# Designing a nanobody against acyl carrier protein

The target is acyl carrier protein from Mesangiospermae.

Target sequence: MASLFTTSVTHLPSRLTSTQFTMAEPETLKIVQTTIAKQLSIDDDETTVAPATKFVDLGADSLDTVEILMALEEQFGVSIGESGAENISTVQDAADQIQKVKAADA

Starting nanobody, numbered sequentially along the chain: QLQLVESGGGLVQAGGSLRLSCTASGSVIYMGWFRQGPGKEREFVAVILIETGSIYYVDSVKGRFTISRDNAKNTLYLQMNSLKSEDTAVYYCAALDPSDKSRRYWGKGTRVTVSS

The predicted pose of the binder on its target:
């Protein structure tokens, strides 16, 4: 009598989740949105500082952009690095990079 | 309250080198260099996070400029090599606190002129 007690069928692979491992958690994304809104003196309305929003579309100049990156590094206790910063143009990009480096440092 | 004192600016021919210095009178978290060319907005050049050593450069100076710091002297340096006429600007030392914009400190600036 082969038992059906092998409820371990939940071992199905999740190998197709590499991008999900680098995707920002909702809490990380919310903190990033709040930080950016504060740096740019924008009311923290999630429709205004949305995940797909580009920094340039929020009116950020080069000083604002650098200060946003430094604020995020201080907030999360991480180093984004020069190469990581090159991949950041949207709010979501910043959150994803923060999540990625947090995982590497943990 | 925080004081920043720059030095090292001057006139140099294209392809030449200069080294800027900036001494801070107190503790800082981020230090960097910004510049303002004739008729242009102030732009970021290079910044260093003191605690982690994270360094950022604007693309136009990568490979030519090197930021460094003497922690014992609380002094920031910018080594500028292979200078171009577009590098002509007043260079400002800055100490930044991204959590509080009222705590941005700027030096008086030092002029760099690159002639061809």
């Amino acid at each position: 009598m082969a038992s059906l007690f092998t409820t371990s069928v939940t071992h199905l692979p999740s190998r197709l989740t590499s991008t999900q491992f680098t995707m920002a958690e909702p809490e990380t994304l919310k903190i990033v949105q709040t930080t950016i809104a504060k740096q740019l003196s924008i009311d923290d309305d999630e429709t205004t500082v949305a995940p797909a929003t580009k920094f340039v579309d929020l009116g950020a100049d080069s000083l604002d952009t650098v200060e946003i990156l430094m604020a995020l590094e201080e907030q999360f206790g991480v180093s984004i690095g020069e190469s990581g910063a090159e991949n950041i143009s949207t709010v979501q990009d910043a959150a994803d990079q923060i999540q990625k480096v947090k995982a590497a440092d943990a | 309250q925080l004081q920043l004192v720059e030095s090292g600016g001057g006139l140099v021919q294209a392809g030449g080198s200069l080294r800027l210095s900036c001494t801070a009178s107190g503790s800082v978290i981020y230090m960097g260099w910004f510049r303002q060319g004739p008729g242009k907005e102030r732009e970021f050049v290079a910044v260093i996070l003191i605690e982690t050593g994270s360094i950022y450069y604007v693309d136009s100076v990568k490979g030519r400029f090197t930021i460094s710091r003497d922690n014992a002297k609380n002094t920031l340096y910018l080594q500028m090599n292979s200078l171009k006429s577009e590098d002509t600007a007043v260079y400002y030392c800055a100490a930044l606190d991204p959590s509080d914009k009222s705590r941005r400190y700027w030096g008086k600036g030092t002029r760099v002129t690159v002639s061809s």

Structures and outcomes here are computed rather than measured, so read every effect on binding as a prediction.

1. What does Y30->W do to the starting nanobody? Prediction: It gives a better predicted binder, which becomes the current lead. Tryptophan gives up tyrosine's hydrogen bond to the backbone of target M70 but still rests against that residue, where its broader ring may fit better. Elsewhere, binder T52 gains a hydrogen bond to target E73 and binder K101 a salt bridge to target E74, while binder P98 loses its contacts with target Q39 and A71.

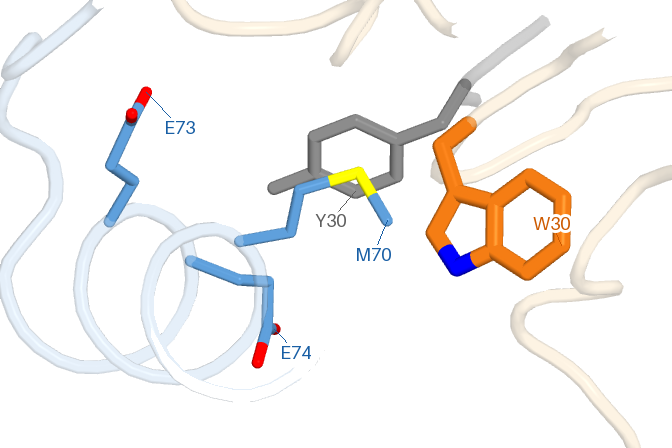
Y30->W beside target M70, E73 and E74, with the old side chain gray, the new one orange and target residues blue. Only one of the repeated predictions is pictured each time, with dashes for its possible hydrogen bonds; the discussion ignores those that don't recur across predictions.

2. How does K101->F, trading a charge for a ring, fare? Prediction: This candidate is a poorer predicted binder than the current lead. Phenylalanine cannot replace lysine's salt bridge to target E74, and the nanobody has no reliable modeled placement.

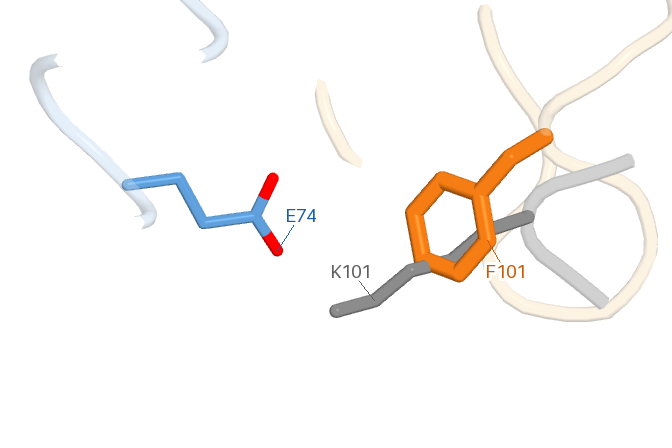
K101->F beside target E74.

3. Does the isomer swap L49->I matter? Prediction: It is predicted to destabilize the complex. Leucine lies against target E73. Isoleucine branches closer to the backbone and may fit less well, but its model is too uncertain to show how.

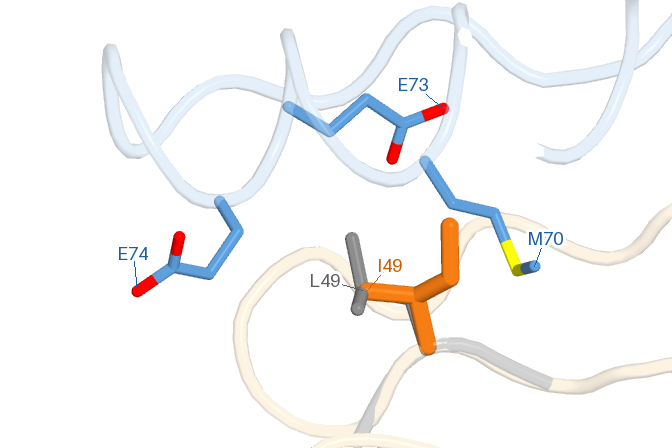
L49->I overlaid on the earlier pose, with target M70, E73 and E74.

4. What happens with S54->Y? Prediction: A poorer predicted binder results. Serine hydrogen-bonds to target E73 and S79, and a bulky ring probably cannot put its hydroxyl in the same place. No dependable arrangement of the complex emerges.

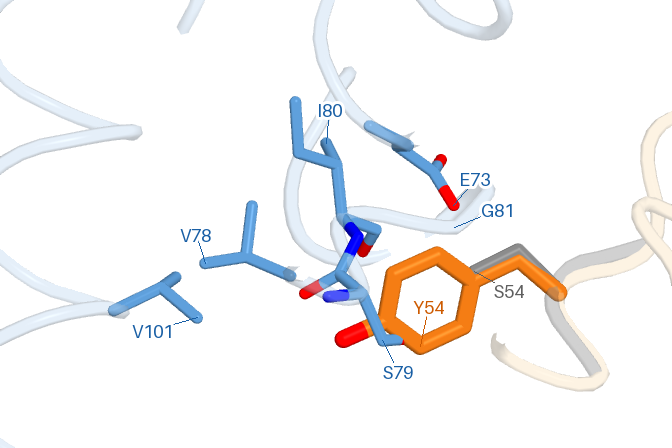
S54->Y overlaid on the earlier pose, with target E73 and V78 through G81.

5. What about a larger side chain, with L49->W? Prediction: The mutation is predicted to destabilize the complex. Tryptophan leans on target M70 instead of E73, and binder T52 loses its hydrogen bond to target E73 and its packing against V78 and S79. A new contact between binder R104 and target L63 apparently does not compensate.

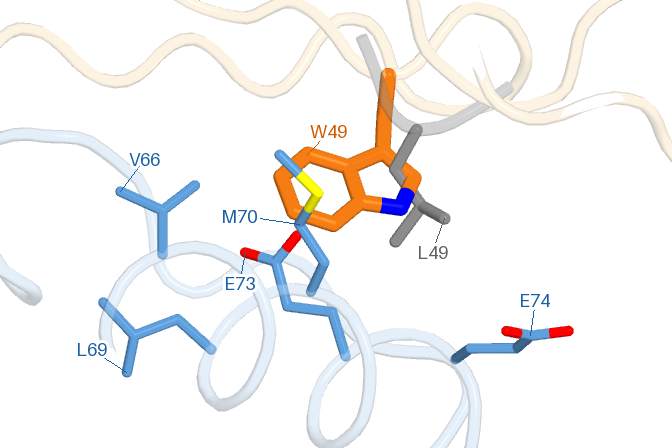
L49->W among target V66, L69, M70, E73 and E74.

6. How does the complex respond to Y56->A? Prediction: The candidate is a far poorer predicted binder. Tyrosine nestles against target V66, L69, M70, E73 and G81, and hydrogen-bonds to E73 and the G81 backbone. Alanine has neither ring nor hydroxyl, which may explain why the modeled binding position becomes uncertain.

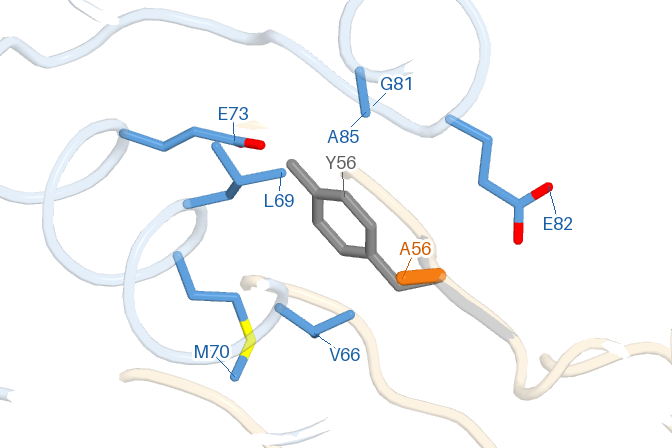
Y56->A overlaid on the earlier pose, with target V66, L69, M70, E73 and G81.

7. What comes of exchanging positive side chains with R104->K? Prediction: It is predicted to stabilize the complex, and joins W30 in the current lead. Lysine keeps arginine's salt bridge to target E67, while binder T52 loses contact with target V78. These contacts do not explain the gain.

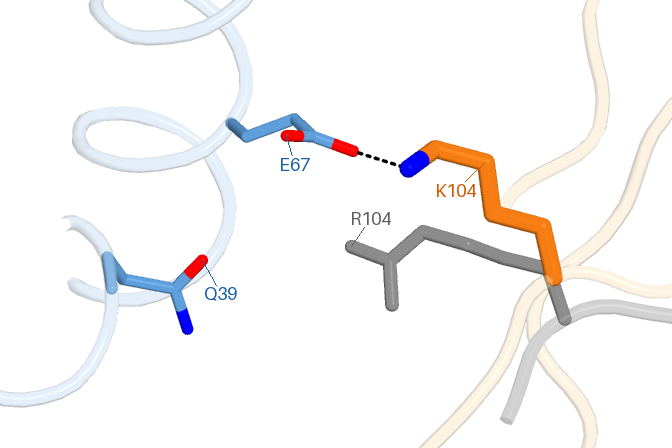
R104->K with target Q39 and E67.

8. What is the effect of Y56->S? Prediction: It is predicted to destabilize the complex greatly. Serine has a hydroxyl, but is probably too short to reach tyrosine's partners, target E73 and G81, or to cover the nearby hydrophobic surface. Its own contacts cannot be assigned reliably.

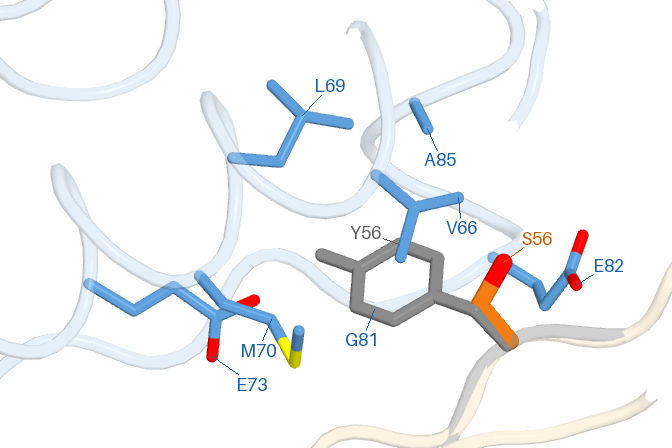
Y56->S overlaid on the earlier pose, with target V66, L69, M70, E73 and G81.

9. How do T52->V, S54->R and Y56->R work together? Prediction: They make a much poorer predicted binder, with no trustworthy docked structure. Each original residue hydrogen-bonds to target E73. Added positive charge seems no substitute for that network, though no single mutation can be blamed from this candidate.

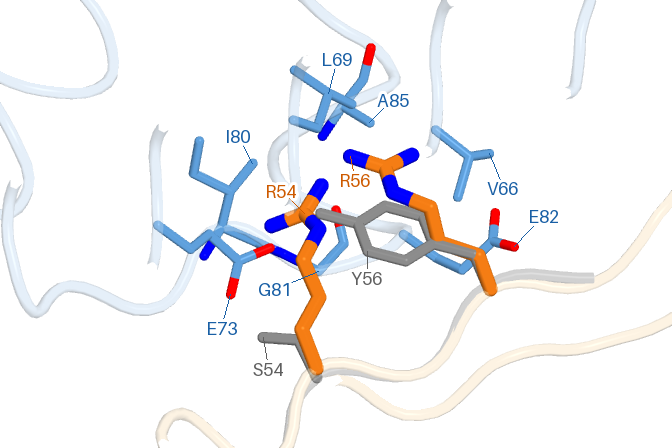
Y56->R and S54->R overlaid on the earlier pose, with target L69, E73, G81 and E82.

10. And the combination of L49->E, T52->Q and I55->N? Prediction: Predicted binding is about unchanged, so the current lead stays. Binder E49 retains leucine's packing against target M70 and E73, despite bringing a like charge near E73. Binder Q52 touches that glutamate without threonine's hydrogen bond, and binder Y56 gains packing there. Binder residue 55 only grazes the target in either form.

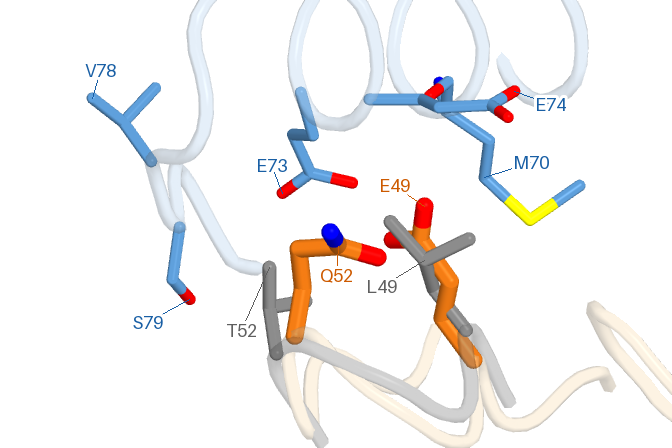
L49->E and T52->Q with target M70, E73, E74, V78 and S79.

11. What does L49->D do alone? Prediction: Strong destabilization of the complex is predicted. Aspartate loses leucine's packing against target M70 and E73 and puts a negative charge near E73, which also loses its hydrogen bond with binder T52. The longer glutamate may have been tolerated because it kept the packing, although it came with other mutations.

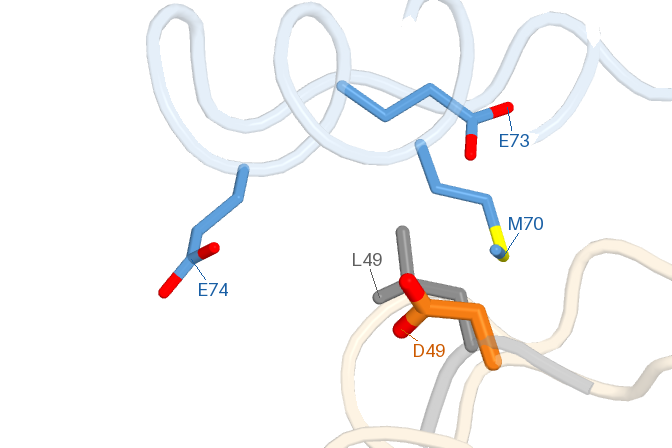
L49->D with target M70, E73 and E74.

12. What follows from Y56->F, which keeps the ring and drops the hydroxyl? Prediction: This is a far poorer predicted binder, and its placement on the target is unreliable. Phenylalanine cannot hydrogen-bond to target E73 or the G81 backbone, suggesting that tyrosine's polar tip is central to its role.

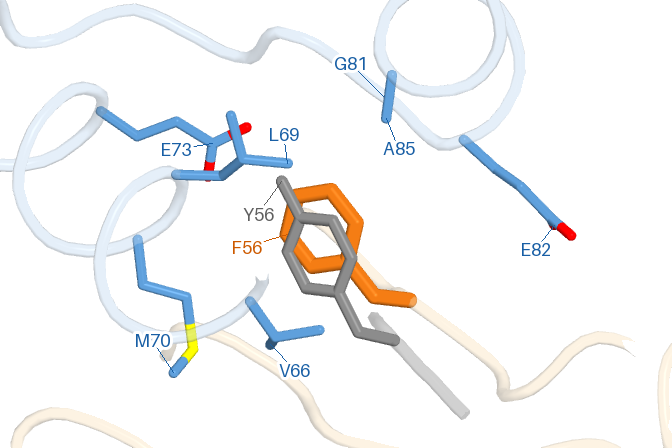
Y56->F among target V66, L69, M70, E73 and G81.

13. How does S54->R behave by itself? Prediction: It is predicted to destabilize the complex severely. Arginine could in principle pair with target E73, yet no convincing complex forms in the model. It is probably too large for the spot where serine bonds to target E73 and S79.

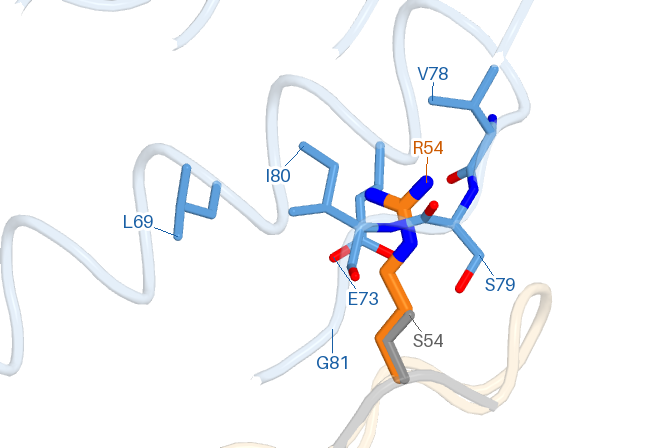
S54->R overlaid on the earlier pose, with target E73 and V78 through G81.

14. What changes with I29->Y? Prediction: The candidate is a better predicted binder and becomes the current lead, keeping W30 and K104. Like isoleucine, tyrosine sits against target E74, but it also hydrogen-bonds to it. That bond plausibly outweighs a new close approach between the negative charges of binder D59 and target E82.

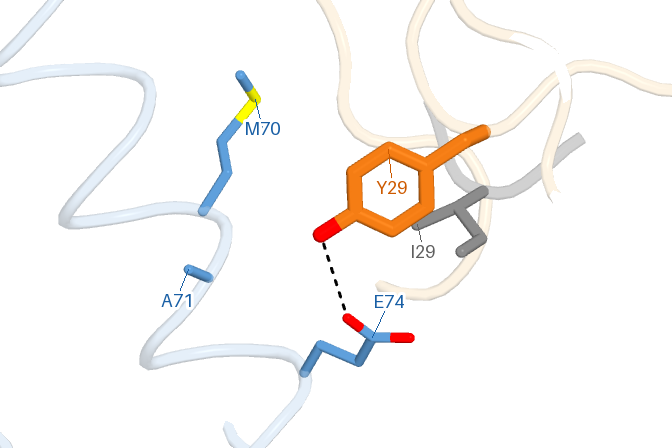
I29->Y with target M70, A71 and E74.

15. Does P98->R make a difference? Prediction: It yields a poorer predicted binder. Neither residue keeps a consistent contact with the target, so the interface offers no explanation. Proline's rigidity may help shape this nanobody loop.

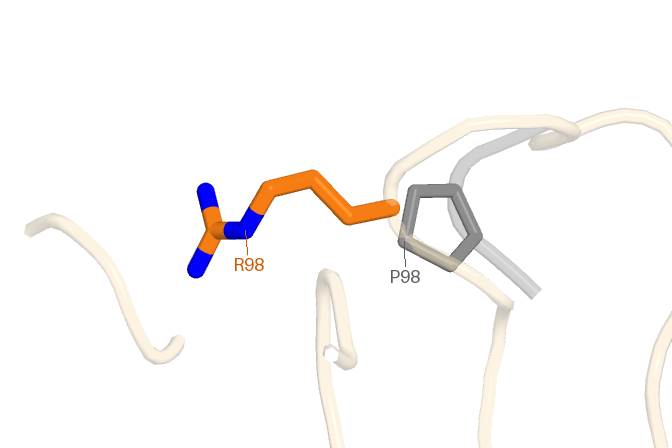
P98->R, with no target residue near enough to draw.

16. What is the joint effect of T52->Y, S54->L and K101->E? Prediction: Together they are predicted to destabilize the complex greatly, leaving its geometry uncertain. They replace side chains that hydrogen-bond to target E73 and S79, and reverse the charge paired with target E74. Their separate effects cannot be untangled.

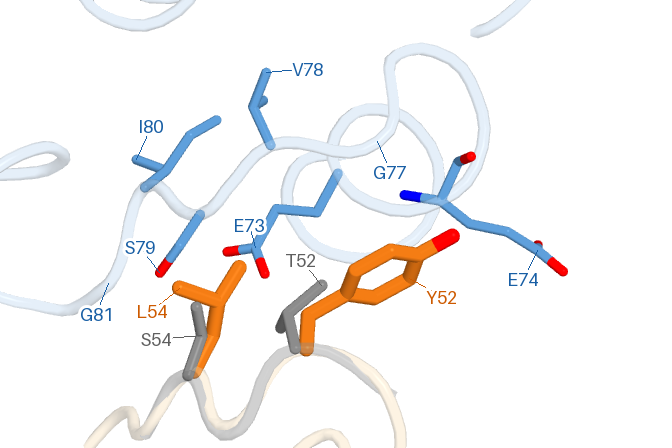
T52->Y and S54->L overlaid on the earlier pose, with target E73, E74 and S79.

17. What is the joint effect of E51->S, I55->T and K104->R? Prediction: They are predicted to stabilize the complex, and all enter the current lead. Binder S51 replaces a like-charge encounter with target E74 with a hydrogen bond, though binder Y29 loses its hydrogen bond and binder K101 its salt bridge to that residue. Binder T55 keeps a backbone hydrogen bond to target E82. The restored binder R104 forms a salt bridge with target E67, which lysine by now only brushes. Relieved repulsion and the renewed bridge may both help, but neither is tested alone.

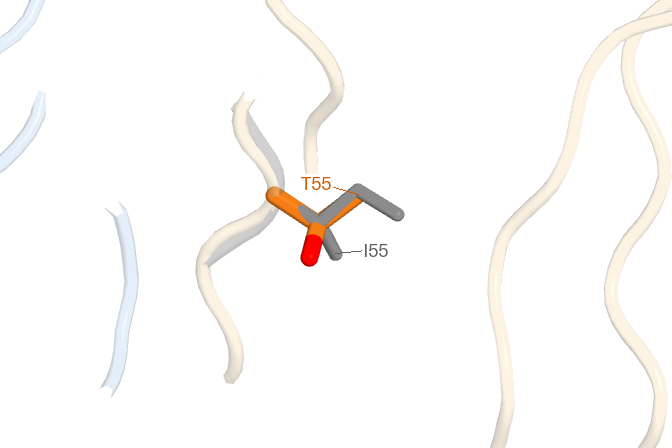
I55->T, with no target residue near enough to draw.

18. Where does the shortening mutation L96->V lead? Prediction: The candidate is a comparable predicted binder, and the mutation is not kept. Leucine's faint contact with target E67 disappears, while binder F44 gains contact with target S62. Binder position 96 appears peripheral.

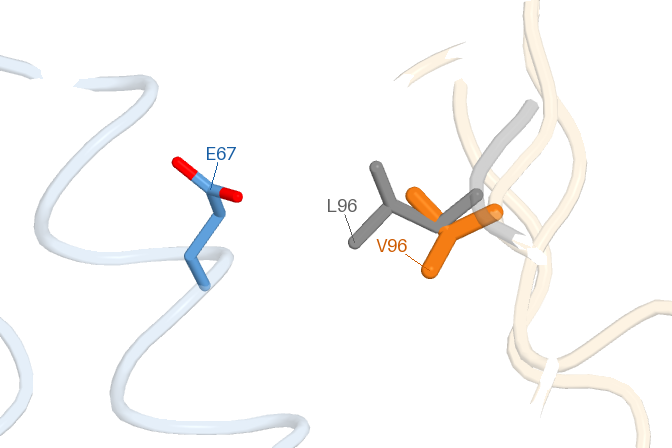
L96->V beside target E67.

19. How does S54->K fare? Prediction: It gives a far poorer predicted binder, without a reliable bound arrangement. As with the other large replacements here, lysine probably cannot reproduce serine's close hydrogen bonds to target E73 and S79.

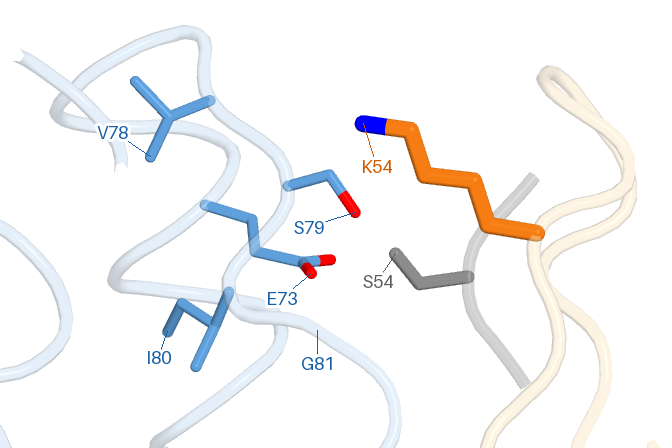
S54->K with target E73 and V78 through G81.

The best design is candidate 17, a far better predicted binder than the start, with a confidently modeled interface. It carries I29->Y, Y30->W, E51->S and I55->T, with position 104 back to arginine.

Final sequence: QLQLVESGGGLVQAGGSLRLSCTASGSVYWMGWFRQGPGKEREFVAVILISTGSTYYVDSVKGRFTISRDNAKNTLYLQMNSLKSEDTAVYYCAALDPSDKSRRYWGKGTRVTVSS

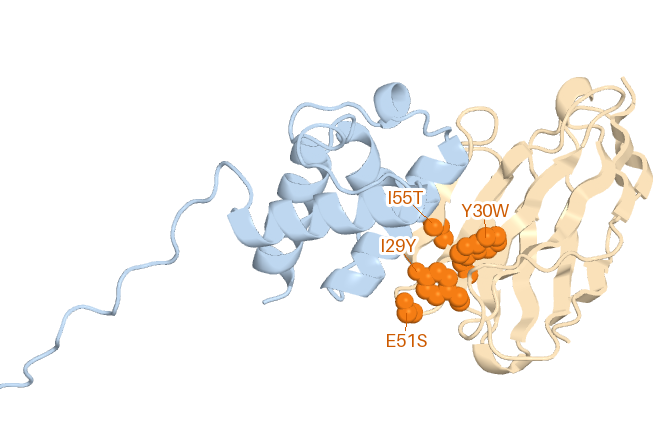
The final complex, with the target pale blue, the binder pale orange and side chains that differ from the start as orange spheres.

The predictions favor a binder that meets target E73 with neutral hydroxyl groups, from T52, S54 and Y56. Binder position 56 appears to need both tyrosine's hydroxyl and the reach of its ring, which covers target V66, L69 and M70. Binder position 54 prefers small serine to every larger residue tried.

Around that center, the models favor hydrophobic packing: binder W30, V47 and L49 against target M70, and binder F34 and F44 against target L63. Target E74 is well served by the ring of binder Y29 and the hydroxyl of binder S51. Positive charge fits at binder K62 and R104, which pair with target E82 and E67, respectively.

The predictions argue against replacing binder Y56 or enlarging S54, even with a positive residue facing this acidic surface. They also disfavor isoleucine, tryptophan or especially aspartate at binder position 49, arginine at 98 and phenylalanine at 101.